Mutating a minibinder against a response regulatory domain

An aspartate in one of the target's strands, set among other acidic side chains and close to a lysine, is the most distinctive residue of this site. The target is a response regulatory domain-containing protein from an unclassified Candidatus Omnitrophota organism, and the sequence may be only one domain of it. All structures and outcomes here are computed predictions, and none has been measured.

Target: MAKRILVIDDSRLNLGIISQALSQAGFEVATANNGNEGLEKFKKEKIDLVILDLILPGLDGFGFLQICKNDPLIKHIPVIVLTGRDSLEEIEKTKRLGALECFVKHRMPPNKIKDYIKSYFNQWK

Starting binder, 91 residues in four helices: SMSQEEKDAYLRRAARALLFLLRRGLGEDETFDAYWYAFYRQARRLRRGLRPDRDPFYEFDEDEDDAELEELFERLSPEDIRAFARDLEAA

Here is the predicted structure of the unmutated complex.
């Protein structure tokens, strides 16, 4: 049964690149280009993992994390944060808010994100 | 110095190379990763007013048989590509 990944990022190019890499690895992919759309899909669809950009129009990534990690129906679902900023304060904040990991985008090409996610799910074979 | 149009054309070609590699070389992580890092570095140089110091992105011919890639690129504006490149700058 294919795992379903929700990718939330306001960059259409990044959504396309990440979606392609994950789809080619056998994942189902849902996308959202703002935090509110992302939250709506997260609650309506059976999502197994979220990839979240911190900088989003409207509801930003920190707000998204806070809402989803206080929702007992979805708080257990892992959230990986991708940020364009190499800020220890922001990385620490995402971890305090309950993110599984926080990666800096330029250090994590989509193929490496794909490999991380595959390894994550393979730990439970 | 390069005009904005020249910068946009360069970055669009670089982004196209990334997507082309991804769609054609699914298991070729080292090559894709190298182009990802090169894209970031060249985008940063362009924002700082420098010319590109690498030209690996011109080695890929357009693949007219990849309609999905072409449809993606027809929908992308220069601003979409600049936003992606800016997102990679905050190191």
């Amino acid at each position: 049964m294919a795992k379903r990944i929700l990718v939330i990022d306001d960059s259409r190019l990044n959504l396309g690149i990440i979606s392609q890499a994950l789809s080619q690895a056998g994942f189902e992919v849902a996308t959202a280009n703002n935090g509110n759309e992302g939250l709506e899909k997260f609650k309506k669809e059976k999502i197994d993992l979220v990839i979240l950009d911190l900088i989003l129009p409207g509801l930003d990534g920190f707000g998204f994390l806070q809402i989803c990690k206080n929702d007992p129906l979805i708080k257990h679902i892992p959230v990986i944060v991708l940020t364009g900023r190499d800020s220890l304060e922001e990385i620490e904040k995402t971890k305090r808010l309950g993110a599984l990991e926080c990666f800096v985008k330029h250090r994590m090409p989509p193929n490496k994100i794909k490999d991380y996610i595959k390894s994550y799910f393979n730990q439970w074979k | 110095s390069m005009s904005q149009e020249e910068k946009d054309a360069y970055l669009r070609r670089a982004a196209r190379a990334l997507l082309f590699l991804l769609r054609r070389g699914l298991g070729e992580d080292e090559t894709f990763d190298a182009y990802w890092y090169a894209f970031y570095r060249q985008a940063r140089r362009l924002r700082r007013g420098l010319r590109p110091d690498r030209d690996p992105f011109y080695e890929f011919d357009e693949d007219e048989d990849d309609a999905e890639l072409e449809e993606l690129f027809e929908r992308l504006s220069p601003e979409d590509i600049r936003a992606f490149a800016r997102d990679l700058e905050a190191a």

The aspartate is the target's D53, with D9, D10 and K105 nearby. The site also takes in a target helix bearing R12, L13, G16, I17 and Q20, and a stretch from H106 through P109 and P110 to K114. Every mutation is in the binder and is made on the running best, initially the starting design.

The first variant is D87K, in helix 4. The binder's D87 forms a salt bridge with the target's K105 but sits near the like charges of D9 and D53. With this mutation, predicted affinity rises. K87 forms salt bridges with the target's D9, D10 and D53 and a hydrogen bond to the I55 backbone. Pairing with the acidic cluster apparently outweighs the new repulsion from K105. D87K is carried forward.

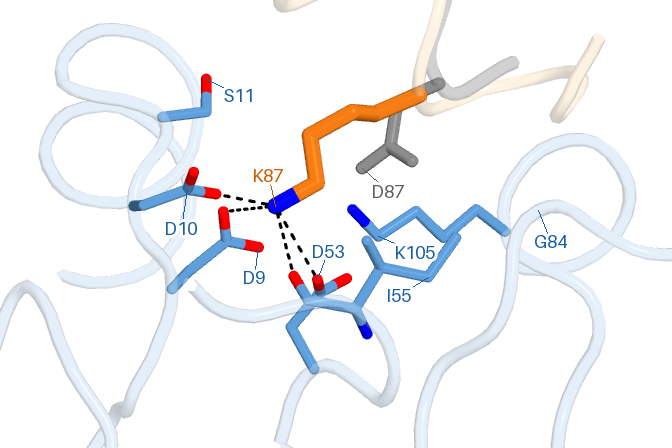
D87K beside the target's D9, D10, D53 and K105, with the old side chain gray, the new one orange and target residues blue, as in all close-ups. Here and below, any dashes link polar atoms that lie close in one sampled model; only those that persist from model to model count as bonds in the text.

D33K and K87Y come together. D33, in helix 2, rests on the target's P109 and pairs with K112, while K87 holds the acidic cluster. The computed verdict is a large loss, and no reliable complex emerges. Each mutation removes a favorable charge pairing, so either could be responsible.

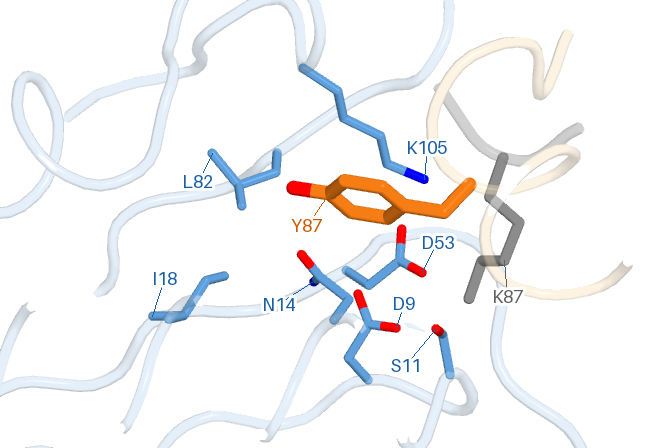
K87Y with the target's D9, D53 and K105.

G25P alters a loop glycine that grazes the target's Q24, and the accompanying K87L replaces the lysine at the acidic cluster. After these mutations, the binder is expected to bind far more loosely, and the model cannot place it with confidence. Leucine cannot pair with aspartates and proline may strain the loop, but the effects cannot be separated.

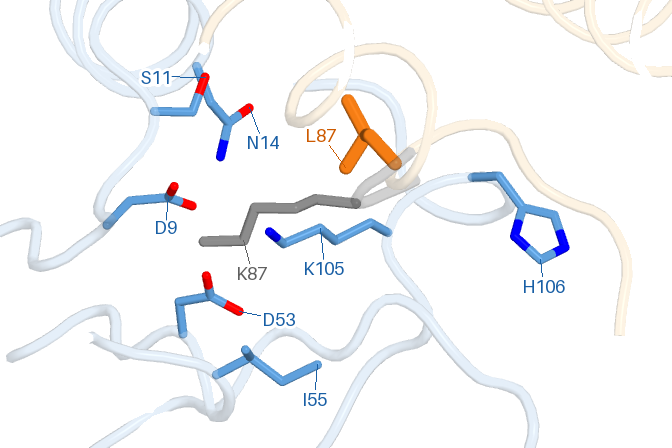
K87L with the target's D9, D53 and K105.

The next variant combines E28G, at a loop residue brushing the target's N111 and K114, with D33M, at the partner of P109 and K112. Together they are a predicted setback for binding. G28 only skims N111, and M33 lies against P109 and K112 without a salt bridge. Neighboring contacts also shift, with the binder's Y37 leaving R107. Losing acidic groups near target lysines may be the cost, though neither mutation is isolated.

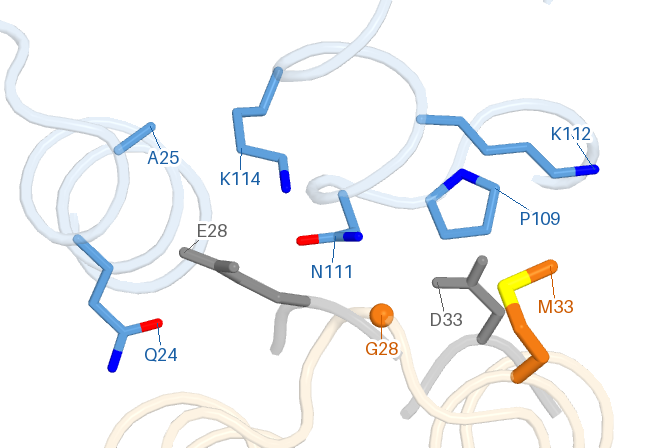
D33M and E28G with the target's P109, N111, K112 and K114.

L19G changes a helix 1 leucine that lies against the target's L13. Compared with the running best, modelled engagement is greatly reduced, and no dependable pose is found. Glycine removes a nonpolar contact and tends to weaken helices, and both could contribute.

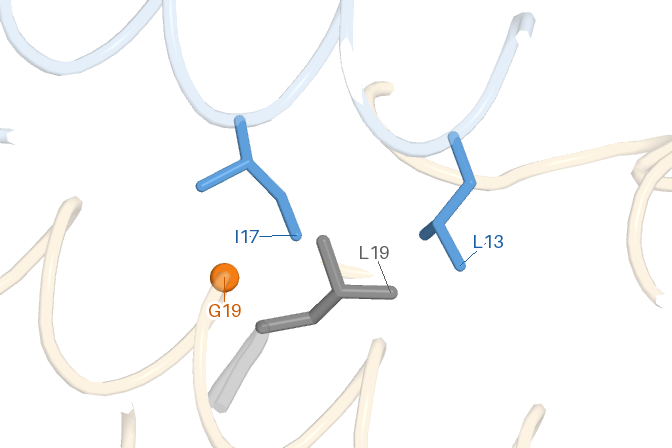
L19G with the target's L13 and I17.

D33E lengthens the acidic side chain that meets the target's P109 and K112. The model expects binding to hold about level. E33 gives up those contacts to lie against N111 and hydrogen bond with it, while the binder's Y37 gains a hydrogen bond to K112. This looks like an even trade, and the running best keeps D33.

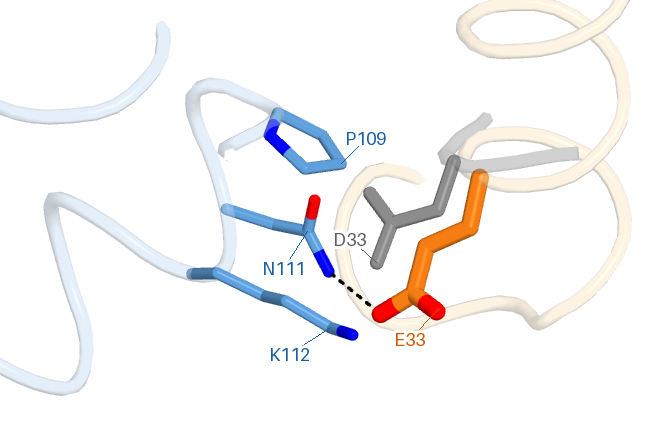
D33E with the target's P109, N111 and K112.

W36I and Y37M change neighbors in helix 2. W36 covers the target's I17, P109 and P110 and hydrogen bonds to the K105 backbone, and Y37 leans on R107 and P109. Predicted affinity falls sharply, and the binder has no convincing placement. Broad rings probably suit this proline-rich surface, and isoleucine cannot supply tryptophan's side-chain hydrogen bond, but the loss belongs to the pair.

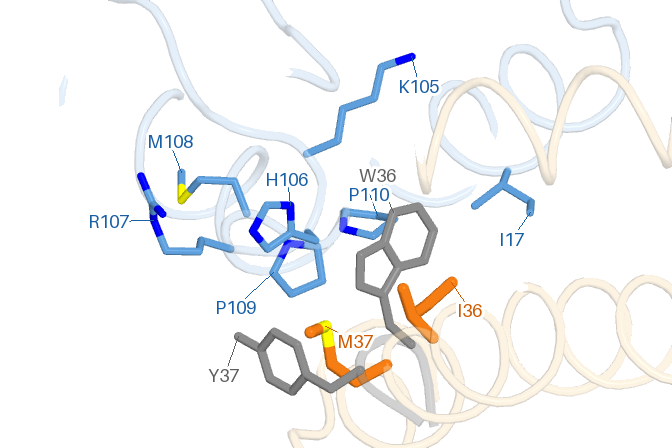
W36I and Y37M with the target's K105, R107, P109 and P110.

K87I, on its own, replaces the lysine that bridges to the target's D9, D10 and D53. The computed result is a loss. I87 makes only glancing contact with G84, and the binder's A90 loses its backbone hydrogen bond to that residue. A new salt bridge from the binder's R86 to D10 does not compensate, which suggests that the charge is most useful at position 87.

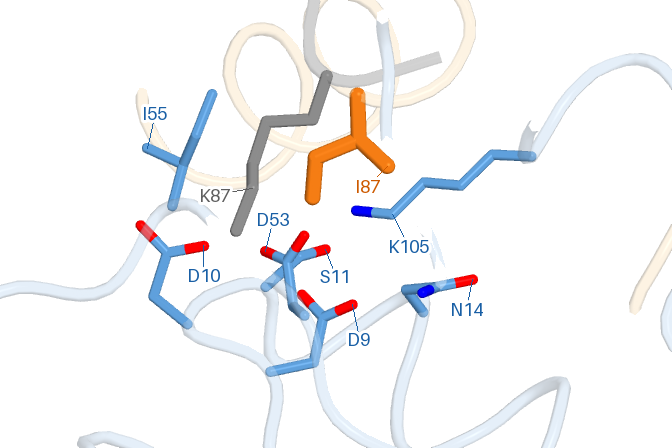
K87I with the target's D9, D10, D53 and I55.

L19M changes the helix 1 leucine resting on the target's L13. The binder is now predicted to bind more tightly. M19 lies across the target's G16, I17 and Q20, and the binder's F73 picks up contact with L13. A long, flexible, nonpolar side chain plausibly fits the shallow space that a glycine leaves on a helix surface. L19M joins D87K in the running best.

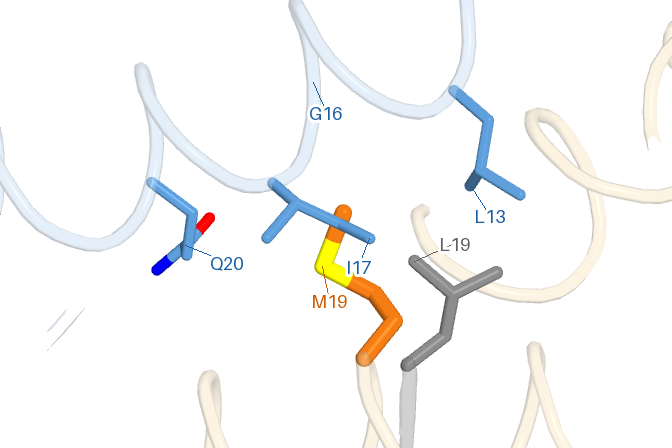
L19M with the target's L13, G16, I17 and Q20.

W36L is paired with Y40S in helix 2. W36 contacts the target's P109, P110 and K105 backbone, and Y40 rests on H106. The pair is a severe predicted setback, leaving no trustworthy complex. Again two aromatic rings go at once, so the result suggests that this face needs them without showing which matters more.

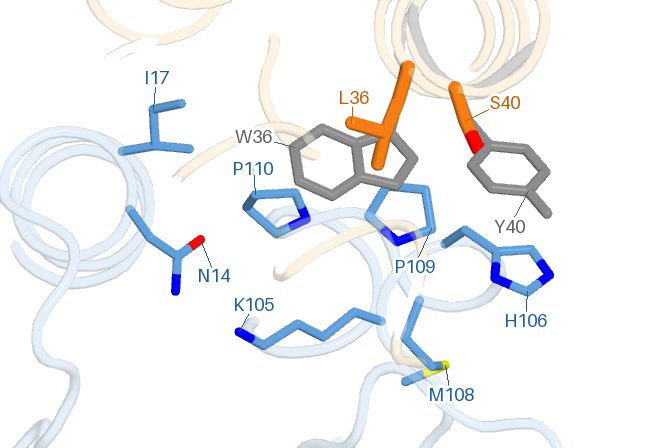
W36L and Y40S, laid onto the earlier design's pose, with the target's K105, H106, P109 and P110.

K87W puts a large ring in place of the lysine at the target's acidic cluster. Modelled engagement is reduced relative to the running best. W87 hydrogen bonds to D9 and D53 and presses against D9, N14 and K105, while the binder's R75 and L76 lose contacts around R12 and L13. Neutral hydrogen bonds seem a poor substitute for salt bridges here, and the bulk may unsettle the nearby packing.

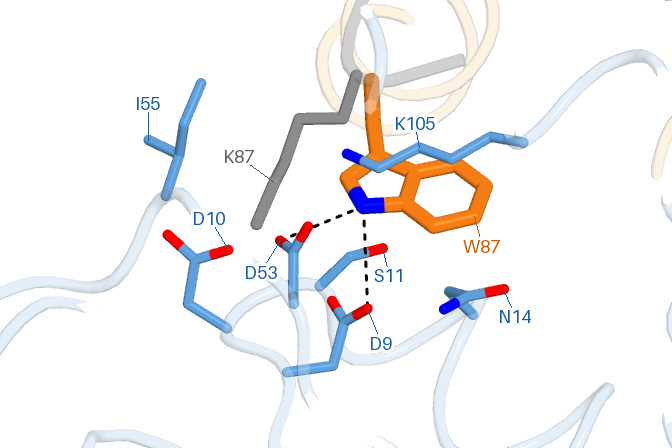
K87W with the target's D9, N14, D53 and K105.

D33E returns, now with L72F. D33 still meets the target's P109 and K112, and L72, in helix 3, has no steady contact with the target. The model expects binding to rise markedly. F72 settles on the target's L13 and G16, and E33 both hydrogen bonds to N111 and forms a salt bridge with K112. The binder's E28 gains a salt bridge to K114 and F32 reaches N111, although W36 loses its bond to the K105 backbone and Y37 leaves R107. D33E alone was neutral in an earlier background, which points toward the added nonpolar contact of F72, but L72F is never tried alone and the two may cooperate. Both are carried forward.

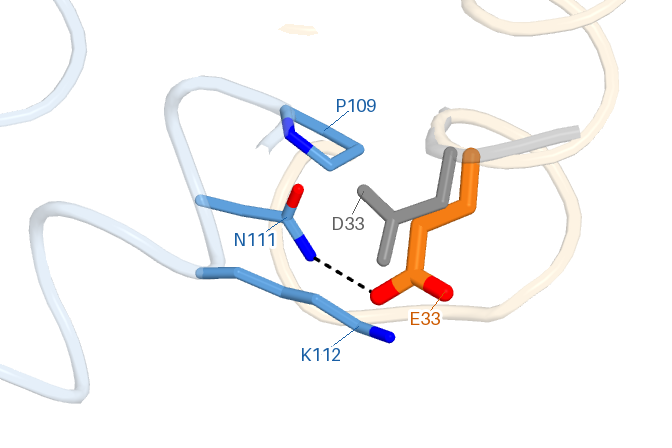
D33E with the target's P109, N111 and K112.

E59D shortens a loop residue that makes no lasting contact with the target. Predicted affinity holds roughly steady. D59 also stays clear, as might be expected of a conservative change away from the interface, and the running best retains E59.

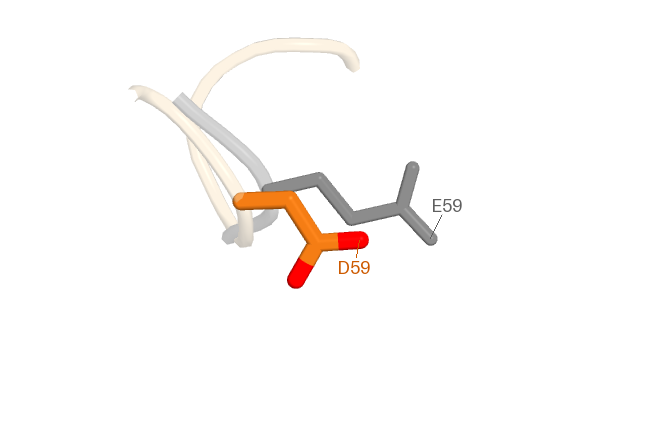
E59D, with no target residue close enough to be drawn.

E33D and L76Q are tried together. E33 engages the target's N111 and K112, and L76, in the loop after helix 3, lies on R12 and L13. The computed outcome is a large loss. D33 returns to P109 and keeps the K112 salt bridge but not the bond to N111, while Q76 hardly reaches R12 and L13. The binder's E28 and F32 also lose packing contacts. A polar glutamine probably suits L13 poorly, but two regions weaken at once and neither mutation can take all the blame.

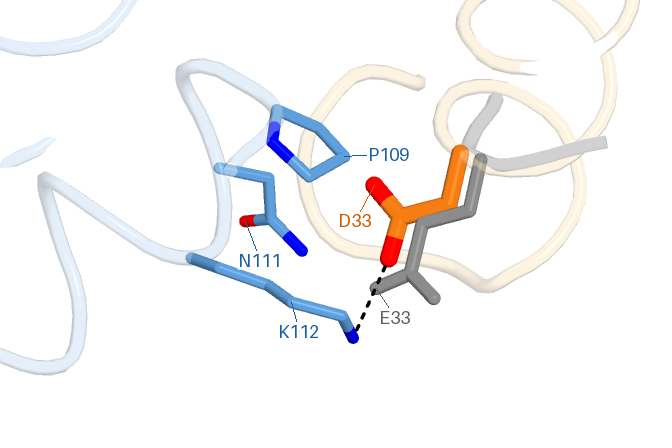
E33D with the target's P109, N111 and K112.

M19N replaces the methionine spanning the target's G16, I17 and Q20. The binder is then predicted to bind much more loosely, with no well-defined pose. Asparagine is short, polar and a weak helix former. Taken with the glycine, leucine and methionine results, this suggests that position 19 needs a sizeable nonpolar side chain that favors a helix.

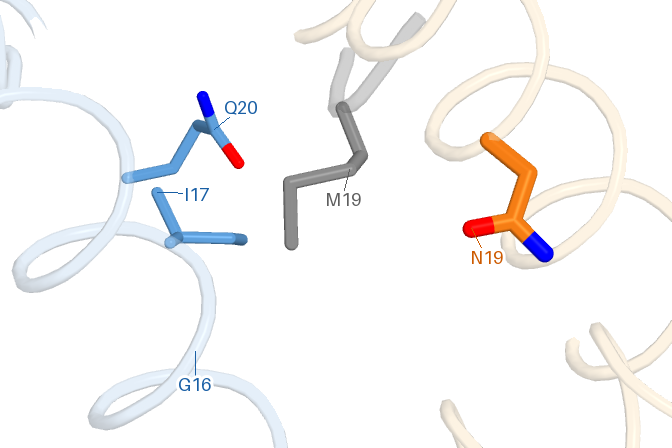
M19N, laid onto the earlier design's pose, with the target's G16, I17 and Q20.

L76Y changes only the loop leucine that sits on the target's R12 and L13. It is a major predicted setback, and the model settles on no credible complex. Tyrosine may be too large or too polar for this spot, though there are no new contacts to confirm either idea.

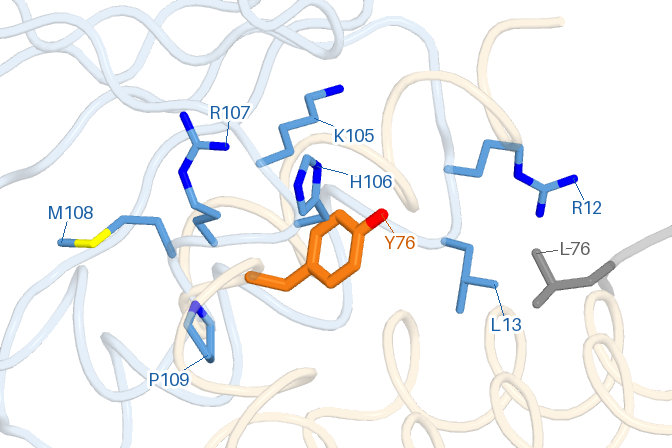
L76Y, laid onto the earlier design's pose, with the target's R12 and L13.

A15K changes a helix 1 alanine that just brushes the target's L13. Modelled engagement drops far below that of the running best, and the binder's placement becomes uncertain. So light a contact does not explain the loss. A long, charged side chain may crowd the nonpolar packing around L13 or disturb the binder's own fold.

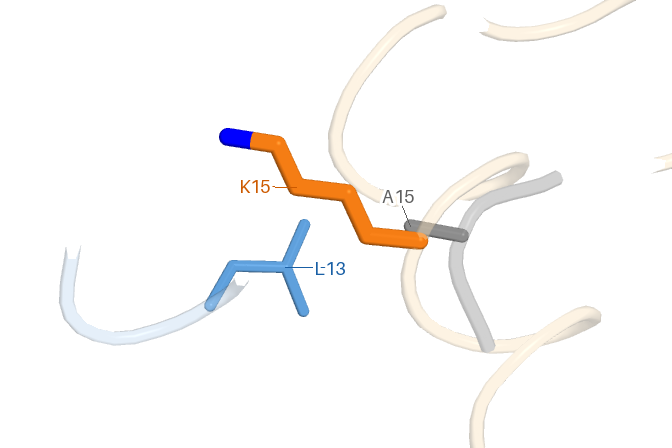
A15K with the target's L13.

The best design overall carries L19M, D33E, L72F and D87K. It is predicted to bind far better than the starting design, and its interface is modelled with confidence.

Final binder: SMSQEEKDAYLRRAARALMFLLRRGLGEDETFEAYWYAFYRQARRLRRGLRPDRDPFYEFDEDEDDAELEEFFERLSPEDIRAFARKLEAA

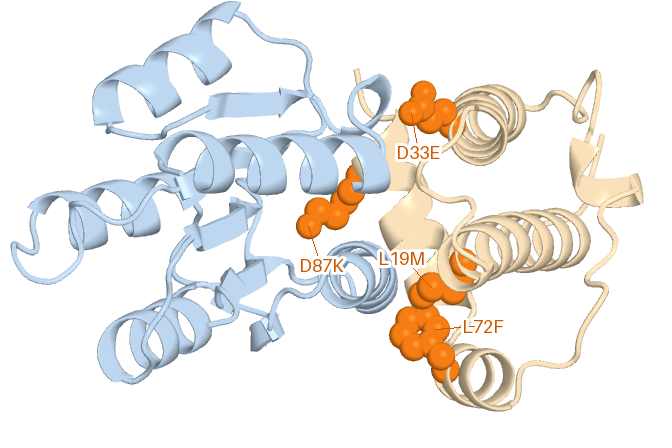
The whole final complex, with the target pale blue, the binder pale orange and the side chains that differ from the start as orange spheres.

At the target's acidic cluster of D9, D10 and D53, the predictions favor a lysine at binder position 87, even with K105 close by. Aspartate, isoleucine and tryptophan all fare worse there.

Along the target's L13, G16 and I17, they favor close nonpolar packing: methionine at binder position 19, leucine at 76 and probably phenylalanine at 72. The binder's L22, F73 and F84 complete this patch and D80 pairs with the target's R12, though none of these is varied. Glycine or asparagine at 19, tyrosine at 76 and lysine at 15 are best avoided, as perhaps is glutamine at 76.

Over the target's H106, P109 and P110, the predictions favor keeping the binder's aromatic W36, Y37 and Y40, on the evidence of paired mutations only. Toward the target's N111, K112 and K114, they lean to acidic side chains at binder positions 28 and 33, with glutamate at 33 bringing a predicted gain only in the design that also carries M19 and F72.